# Designing a Nanobody Interface on Ribosome-Binding Factor A

Target, bacterial ribosome-binding factor A (possibly one domain of it): MGGKIERRQKKLESLIRKEIEDVIRREVSDPRIIFFTITSVKISPDLRHVKVMISFMGSEEEKRIAFEGIKSAEKYIQNRLAKRLSIKYMPSVEFLLDERKEYRIEEILKEIRDERDKKKDS
Binder, the starting nanobody: QVQLQESGGGLVQAGGSLRLSCTTSGLTSSIRSISWFRQAPGEEREFVGAIRVIIDYRDYADSVKGRFTISRDNAKNTFYLQMNSLKTEDTAVYYCAALVKEPDAPNGYYNYWGQGTQVTVSS

Predicted complex (target, then binder):
């Protein structure tokens, strides 16, 4: 019994992961949320809730305004995902900000260097 | 305050090329990113590509990767969208948008949009 639920969870997580970036890009036009990565998709064991971890390129302030954009579109995104996946019982979708610094450390350091180099030119 | 004006749209045959321009004015040094969106009749406005200005990082929608390229001319305050190998599916109104960090305002990020330019790709 547990193995069937776990396989269903993984299949649904995989489907959502594949579609969610395209839904955001094709159906949510907000310059605040362009430079994002979906870092994980986890569905609850009862298949009623899915948590989507999302990260953003930029400063902490830029990440927070991008996350505000995602939260404001959260229900709309959920509805569009349900239509794309052709499922009647779409789990609730909750976006969570992934604050791990895996990708952005390199980009932040490059931005700092570029800001410093521009000051030297003036 | 940033103003944006697109130009360069028009009619082109499939397989052809077109270069769009997005000319910026106002607080142009406060622009954090420039992005291109497009909207075909009856569809939502969708992401095409974007550039983060300071770190010169570009990203593109999968449907246009390898065919579209963003570039810029800082002397003219202009960003370009080079569109090659055009398909009829690329027919849309193309918009540029800017994410701007206004000085001296906490959480002072604002979106500015151009008016759009029509691109029509005929078979």
């Amino acid at each position: 019994m547990g193995g069937k639920i776990e396989r269903r969870q993984k299949k649904l997580e995989s489907l959502i992961r594949k579609e969610i970036e395209d839904v955001i890009r094709r159906e949510v036009s907000d310059p605040r949320i362009i430079f994002f990565t979906i870092t994980s998709v986890k569905i609850s064991p009862d298949l009623r809730h899915v948590k989507v971890m999302i990260s953003f390129m930029g400063s902490e302030e830029e990440k927070r305004i991008a996350f505000e954009g995602i939260k404001s579109a959260e229900k709309y995104i959920q509805n569009r995902l349900a239509k794309r996946l052709s499922i009647k019982y779409m789990p609730s979708v909750e976006f969570l900000l992934d604050e791990r610094k895996e990708y952005r450390i390199e980009e932040i350091l490059k931005e700092i260097r570029d800001e410093r180099d521009k000051k030297k030119d003036s | 305050q940033v103003q944006l004006q697109e130009s360069g749209g028009g009619l082109v045959q499939a397989g052809g090329s077109l270069r769009l321009s997005c000319t910026t004015s106002g607080l142009t040094s406060s622009i954090r990113s420039i992005s291109w969106f497009r909207q075909a009749p009856g569809e939502e406005r969708e992401f095409v590509g974007a550039i983060r200005v300071i770190i010169d990082y570009r990203d593109y929608a999968d449907s246009v990767k390898g065919r579209f390229t963003i570039s810029r001319d800082n002397a003219k305050n202009t960003f370009y969208l080079q569109m090659n190998s055009l398909k009829t599916e690329d027919t849309a109104v193309y918009y540029c948008a800017a994410l701007v960090k206004e000085p001296d305002a906490p959480n002072g990020y604002y979106n500015y949009w151009g008016q759009g330019t029509q691109v029509t790709v005929s078979s």

Both chains are numbered sequentially as shown, so the nanobody numbers do not follow an antibody scheme. Ribosome-binding factor A helps bacteria mature the small ribosomal subunit. Every structure and every binding outcome below was computed from predicted interfaces; none has been measured.

The site on the target combined charge with grease. One part ran from the end of a helix (R25, R26, E27) into a loop (V28 to F35) that offered P31, I34 and F35 as nonpolar surface. Beside it lay M57 and G58, then a helix carrying the acids E61 and E62, with R64 and I65 close by.

The starting nanobody met this surface with its framework and two of its variable loops, CDR2 and CDR3. Framework F37 and F47 rested against target I34, and framework E46 formed a salt bridge with target R26. In CDR2, R52 paired with target E62 and D59 with target R25, while A50 and Y57 lay against target F35. In CDR3, K101 paired with target E61, and Y109 covered E61, E62 and I65. Each design below made one replacement in the current best design, called the reference. At the start, the reference was this nanobody.

## 1. N111->Y

The first design replaced N111, near the end of CDR3, with tyrosine. Predicted outcome: gain of affinity. It became the new reference.

The binder's N111 had hydrogen-bonded to target D30 and touched target P31. Y111 gave up the hydrogen bond, kept P31 and added contact with target R32. Nearby, binder A97 also came to rest on P31, while A50 lost its contact with I34. A likely reason is that a broad aromatic ring covers proline better than a small amide does.

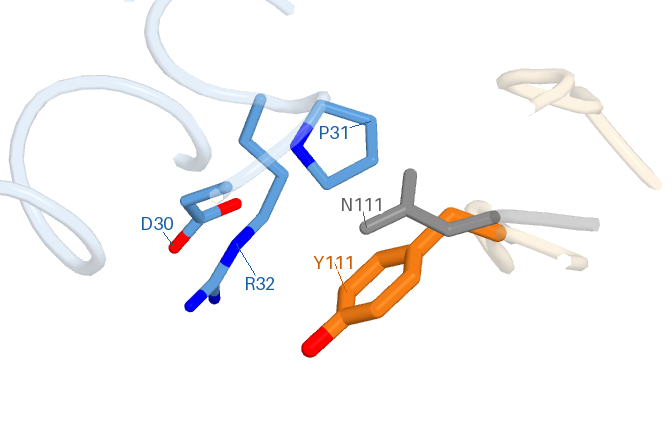
Close-up of N111->Y, with the old side chain in gray, the new one in orange and target residues D30, P31 and R32 in blue. Here and below, any dashes link polar atoms that lie close in one sampled model; only those that persist from model to model count as bonds in the text.

## 2. S33->T

The next replacement put threonine at S33 in CDR1, adding one methyl group. The predicted verdict was reduced binding, so the reference was kept.

The binder's S33 had only grazed target F35, whereas T33 made fuller contact with it. Binder A50 regained target I34, but framework F37 lost it. The extra methyl may have bought its local contact at the expense of the neighboring framework, though the contacts alone do not settle the matter.

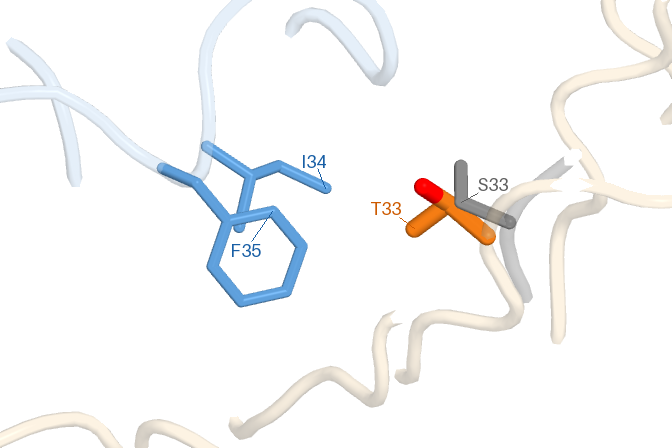
Close-up of S33->T beside target residues I34 and F35.

## 3. R52->K

Here lysine replaced R52 in CDR2, exchanging one positively charged side chain for another. The annotation read: probably a better binder, by prediction. K52 was carried forward in the new reference.

The binder's R52 had lain against target F35 and M57 and formed a salt bridge with target E62. K52 did all of this too. Positive charge clearly suits a position facing an acid, but both residues supply it, so the listed contacts do not explain why lysine came out ahead.

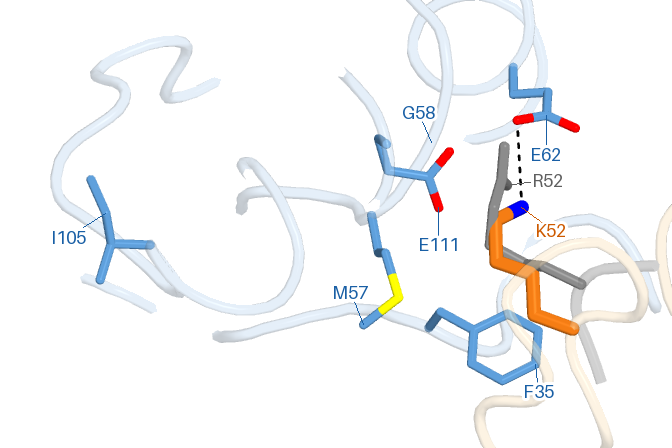
Close-up of R52->K with target residues F35, M57, G58, E62, I105 and E111.

## 4. L99->M

This design replaced L99 in CDR3 with methionine, a nonpolar residue of similar size but with a more flexible chain. In silico, the variant's affinity declined relative to the reference, which therefore stayed in place.

In the reference, the binder's L99 made only light contact with target P31 and R32. M99 touched both more fully, yet the prediction was worse. The contacts do not account for this. One possibility is that the flexible methionine paid more to be held still. More contact on paper is not always a better design.

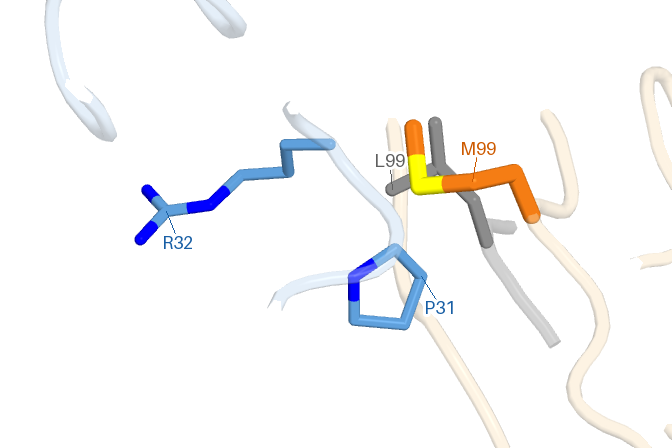
Close-up of L99->M near target residues P31 and R32.

## 5. I54->V

Valine replaced I54 in CDR2, shortening a nonpolar side chain by one carbon. The variant was predicted to keep its affinity, with no real change in either direction, and the reference stood.

The binder's I54 had touched target D114, and V54 hardly reached it. An aspartate offers little to a nonpolar side chain, which probably explains why trimming the contact cost nothing noticeable.

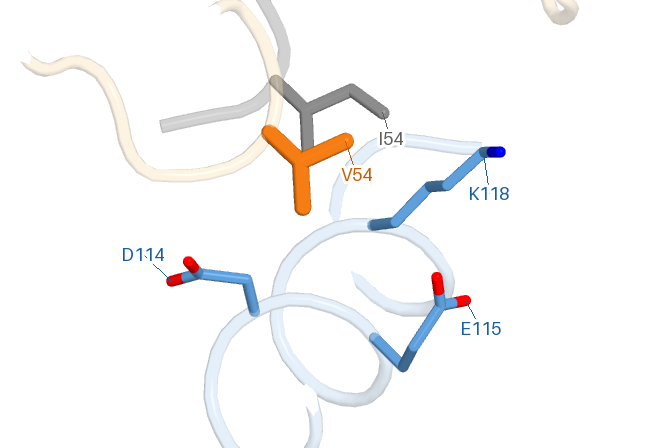
Close-up of I54->V with target residues D114, E115 and K118.

## 6. K52->D

This design returned to position 52 in CDR2 and replaced K52 with aspartate, reversing the charge. Predicted outcome: a large loss of affinity. The reference kept its lysine.

The binder's K52 had formed a salt bridge with target E62 while lying along F35 and M57. With D52, the model gave no placement reliable enough to read contacts from. The likely reason is charge: aspartate and target E62 are both negative, so an attraction would have become a repulsion.

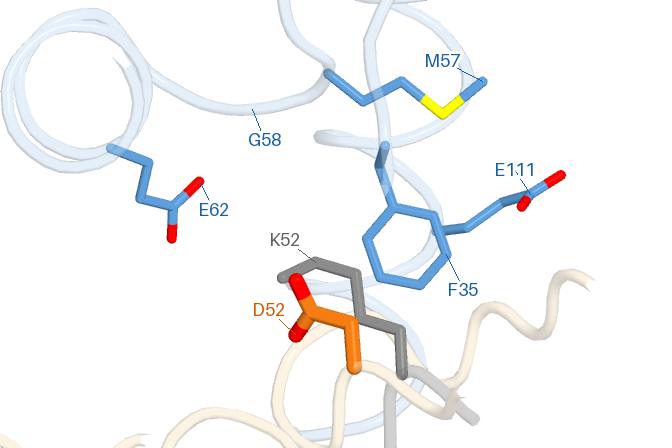
Close-up of K52->D with target residues F35, M57, G58, E62 and E111.

## 7. Y109->G

Glycine replaced Y109 in CDR3, removing the whole side chain. The predicted verdict was strongly reduced binding, and the replacement was not kept.

The binder's Y109 had spread over target E61, E62 and I65. No dependable arrangement was predicted for G109. Glycine has no side chain to cover that helix, and it also makes the loop more flexible; either effect could have contributed.

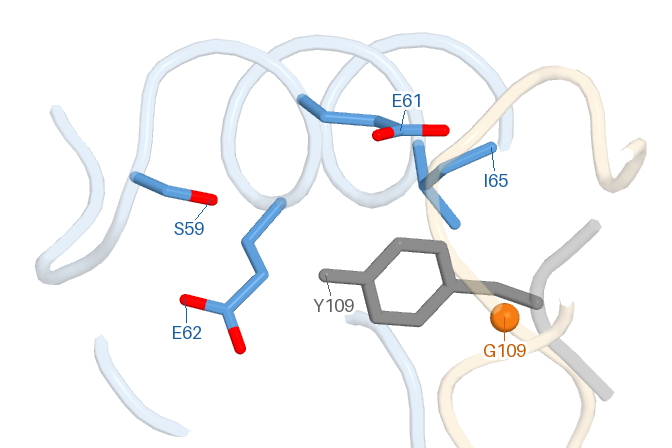
Close-up of Y109->G, the variant laid onto the earlier design's pose, with target residues S59, E61, E62 and I65.

## 8. R32->Y

In CDR1, the binder's own R32 (not the target residue of the same number) was replaced with tyrosine. The annotation read: probably a much worse binder, again a prediction. The reference was unchanged.

The binder's R32 had only skimmed target E62, and the variant's placement was too uncertain to compare. Losing a positive charge near an acid is a plausible cause, but such a light contact does not by itself explain so large a drop.

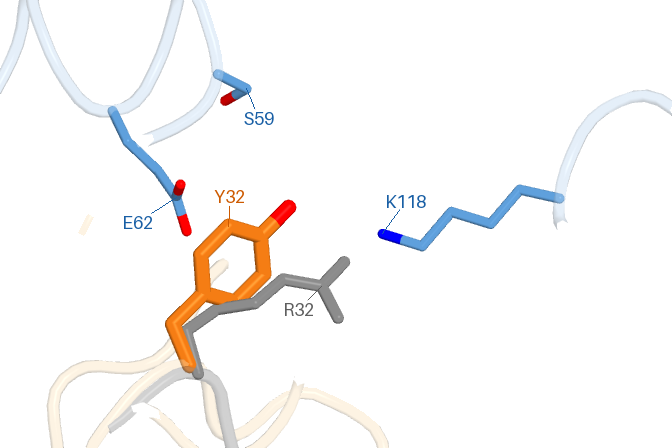
Close-up of R32->Y, the variant laid onto the earlier design's pose, with target residues S59, E62 and K118.

## 9. S35->I

Isoleucine replaced S35 in CDR1, putting a bulky nonpolar side chain where a small polar one had been. In silico, affinity declined sharply relative to the reference, and serine was retained.

The binder's S35 had lightly touched target P31 and I34. I35 pressed against target F35 instead, but the whole binder moved. Framework F37 lost target I34, K52 lost M57, and I55 lost K110. The replacement changed both size and polarity, so either could have disturbed the fit.

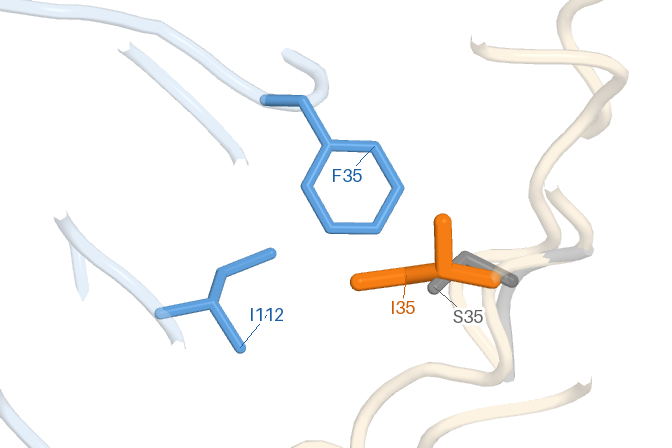
Close-up of S35->I, the old binder laid onto the new pose, with target residues F35 and I112.

## 10. R32->K

Position 32 of the binder came up again, this time with lysine in place of arginine. The variant was predicted to keep its affinity, about level with the reference, which was not replaced.

K32 made the same faint contact with target E62 as R32 had. Elsewhere, binder I55 exchanged target K110 for D114. Keeping the positive charge near E62 probably explains why this replacement was tolerated when tyrosine was not.

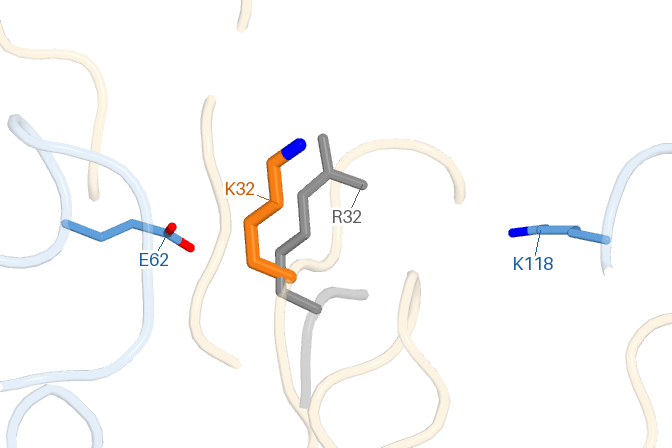
Close-up of R32->K with target residues E62 and K118.

## 11. S35->A

Alanine now took the place of S35 in CDR1, removing only the hydroxyl group. Predicted outcome: a large loss of affinity. Serine stayed in the reference.

The binder's S35 had made slight contact with target P31 and I34, and the alanine variant could not be placed with confidence. Alanine is smaller than serine, so excess bulk cannot be the whole story at this position. Isoleucine and alanine both lack the hydroxyl, which may therefore matter, although the contacts do not show how.

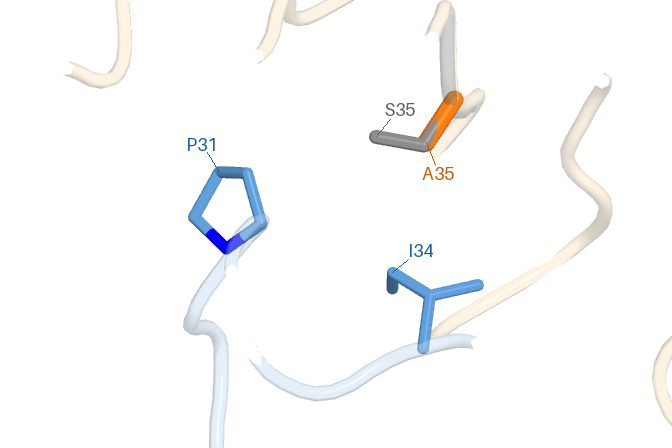
Close-up of S35->A, the variant laid onto the earlier design's pose, with target residues P31 and I34.

## 12. A97->W

This design replaced A97 in CDR3 with tryptophan, going from one of the smallest side chains to the largest. The predicted verdict was strongly reduced binding, and alanine was kept.

Both A97 and W97 sat against target P31. Around them, binder F37 picked up P31 but lost S29 and I34, and R45 lost S29. The large ring probably crowded a tight spot and pushed the framework off its contacts.

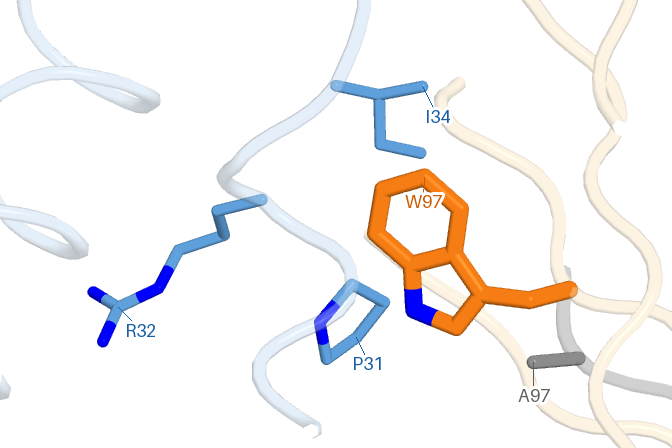
Close-up of A97->W with target residues P31, R32 and I34.

## 13. A50->M

Methionine replaced A50 in CDR2, a much longer side chain at a position facing the target's nonpolar loop. The annotation read: probably a much worse binder, as predicted. The reference held.

The binder's A50 had rested on target F35. The variant yielded no trustworthy pose, so its contacts cannot be compared. Methionine's chemistry suits phenylalanine, which makes its extra length the likelier problem.

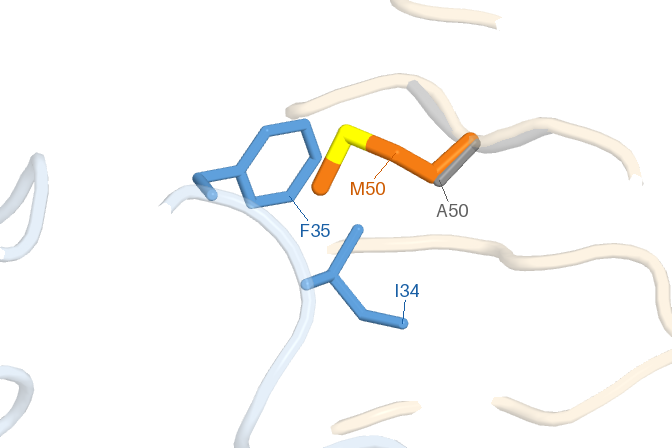
Close-up of A50->M, the variant laid onto the earlier design's pose, with target residues I34 and F35.

## 14. D59->F

Phenylalanine replaced D59 in CDR2, exchanging a negative charge for an aromatic ring. In silico, the variant's affinity fell far below that of the reference, and the aspartate remained.

The binder's D59 had formed a salt bridge with target R25. F59 cannot form one, and the model found no convincing position for the variant. Loss of that charge pairing is the simplest explanation.

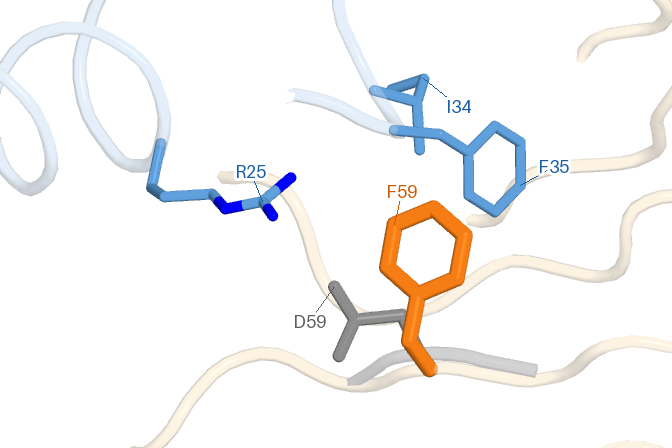
Close-up of D59->F, the variant laid onto the earlier design's pose, with target residues R25, I34 and F35.

## 15. Y109->W

Position 109 in CDR3 was revisited with tryptophan, a larger aromatic residue that also has a polar NH. The variant was predicted to gain affinity and became the new reference.

The binder's W109 covered target E61, E62 and I65, as Y109 had, and added a hydrogen bond to E61. Binder I55 lost its contact with target K110. A wide ring that can also hydrogen-bond probably suits a surface where acids sit beside an isoleucine.

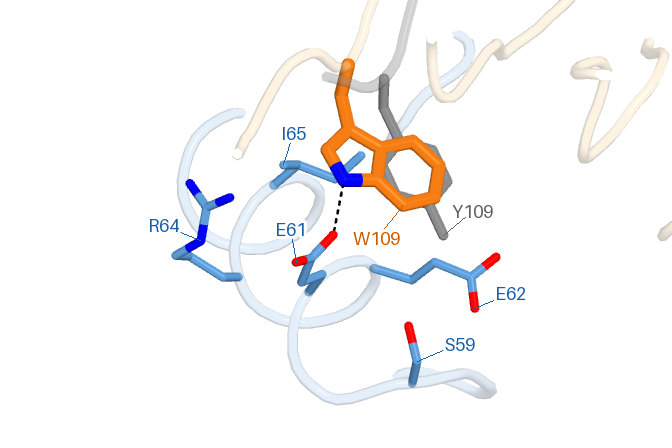
Close-up of Y109->W with target residues S59, E61, E62, R64 and I65.

## 16. Y111->N

This design put asparagine back at position 111 in CDR3, now in the presence of K52 and W109. Predicted outcome: a large loss of affinity. Y111 stayed.

The binder's Y111 had covered target P31 and R32. N111 held no stable contact with the target, the binder settled differently, and A97 lost P31. This agrees with the first design: the aromatic ring probably supplies a nonpolar surface that asparagine lacks.

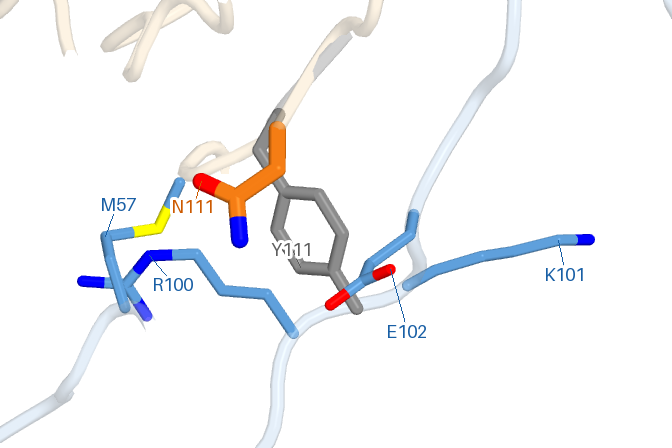
Close-up of Y111->N, the old binder laid onto the new pose, with target residues M57, R100, K101 and E102.

## 17. N107->F

Phenylalanine replaced N107 in CDR3. The predicted verdict was unchanged binding, so the reference stayed as it was.

The binder's N107 had made only marginal contact with target R64, and F107 made no lasting contact at all. A side chain that contributed so little could probably be exchanged at little cost.

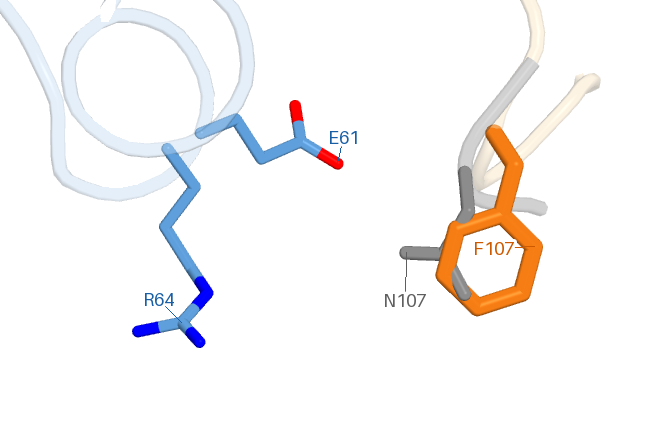
Close-up of N107->F with target residues E61 and R64.

## 18. N107->D

At the same CDR3 position, aspartate replaced N107, adding a negative charge. The annotation read: probably a neutral change, also a prediction. The reference was not replaced.

D107 formed a salt bridge with target R64, where N107 had made only marginal contact. The expected benefit did not appear. Perhaps the pairing was too exposed to water to add much.

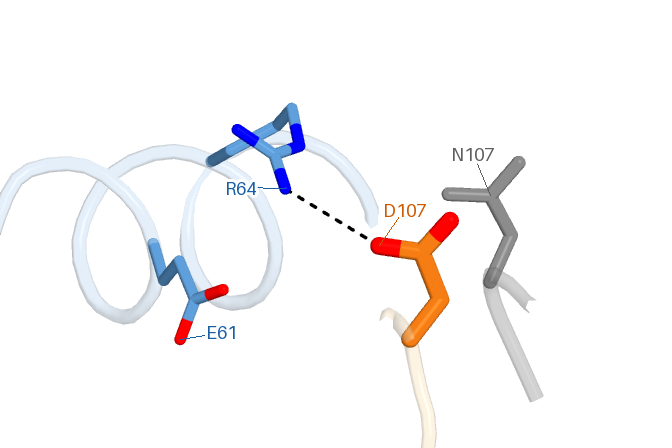
Close-up of N107->D with target residues E61 and R64.

## The final design

The best design carried N111->Y, R52->K and Y109->W. It was predicted to bind far better than the starting nanobody, with a confidently modelled interface.

Final binder: QVQLQESGGGLVQAGGSLRLSCTTSGLTSSIRSISWFRQAPGEEREFVGAIKVIIDYRDYADSVKGRFTISRDNAKNTFYLQMNSLKTEDTAVYYCAALVKEPDAPNGWYYYWGQGTQVTVSS

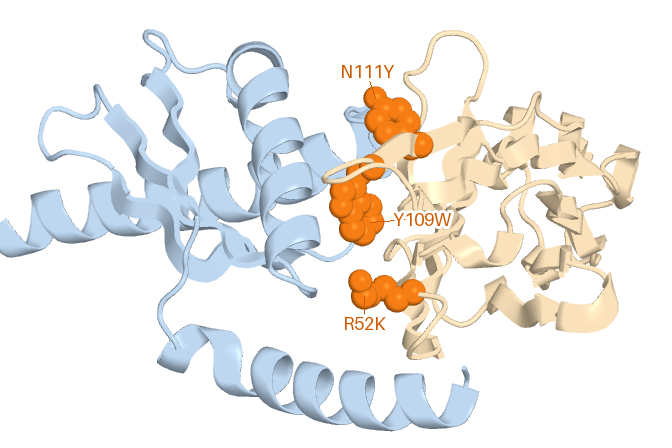
The whole final complex, with the target in pale blue, the binder in pale orange and the side chains that differ from the start as orange spheres.

## What this target wants from a binder

The predictions favor aromatic side chains at two CDR3 positions. At 111, tyrosine over target P31 and R32 was preferred to asparagine in both directions of exchange. At 109, tryptophan over target E61, E62 and I65 was preferred to tyrosine, and glycine was strongly disfavored.

They also favor charges that oppose the target's. Position 52 wants a positive side chain facing target E62, with lysine ahead of arginine and aspartate to be avoided. Position 59 appears to want its aspartate opposite target R25, though only phenylalanine was tried there. Position 32 accepted arginine or lysine but not tyrosine. A new salt bridge is no guarantee, however, as position 107 showed.

Small residues are best left alone where the binder sits close to the target's loop. Tryptophan at 97 and methionine at 50 were both strongly disfavored. Serine at 35 outperformed both a larger and a smaller residue, for reasons that remain unclear, and even the modest changes S33->T and L99->M were predicted to hurt. Positions 54 and 107 looked tolerant of the replacements tried.

Framework F37, R45, E46, F47 and W113, together with Y57 and K101, also touch the target in the final model. None was varied, so their importance is inferred from contacts alone, and keeping them is the cautious choice.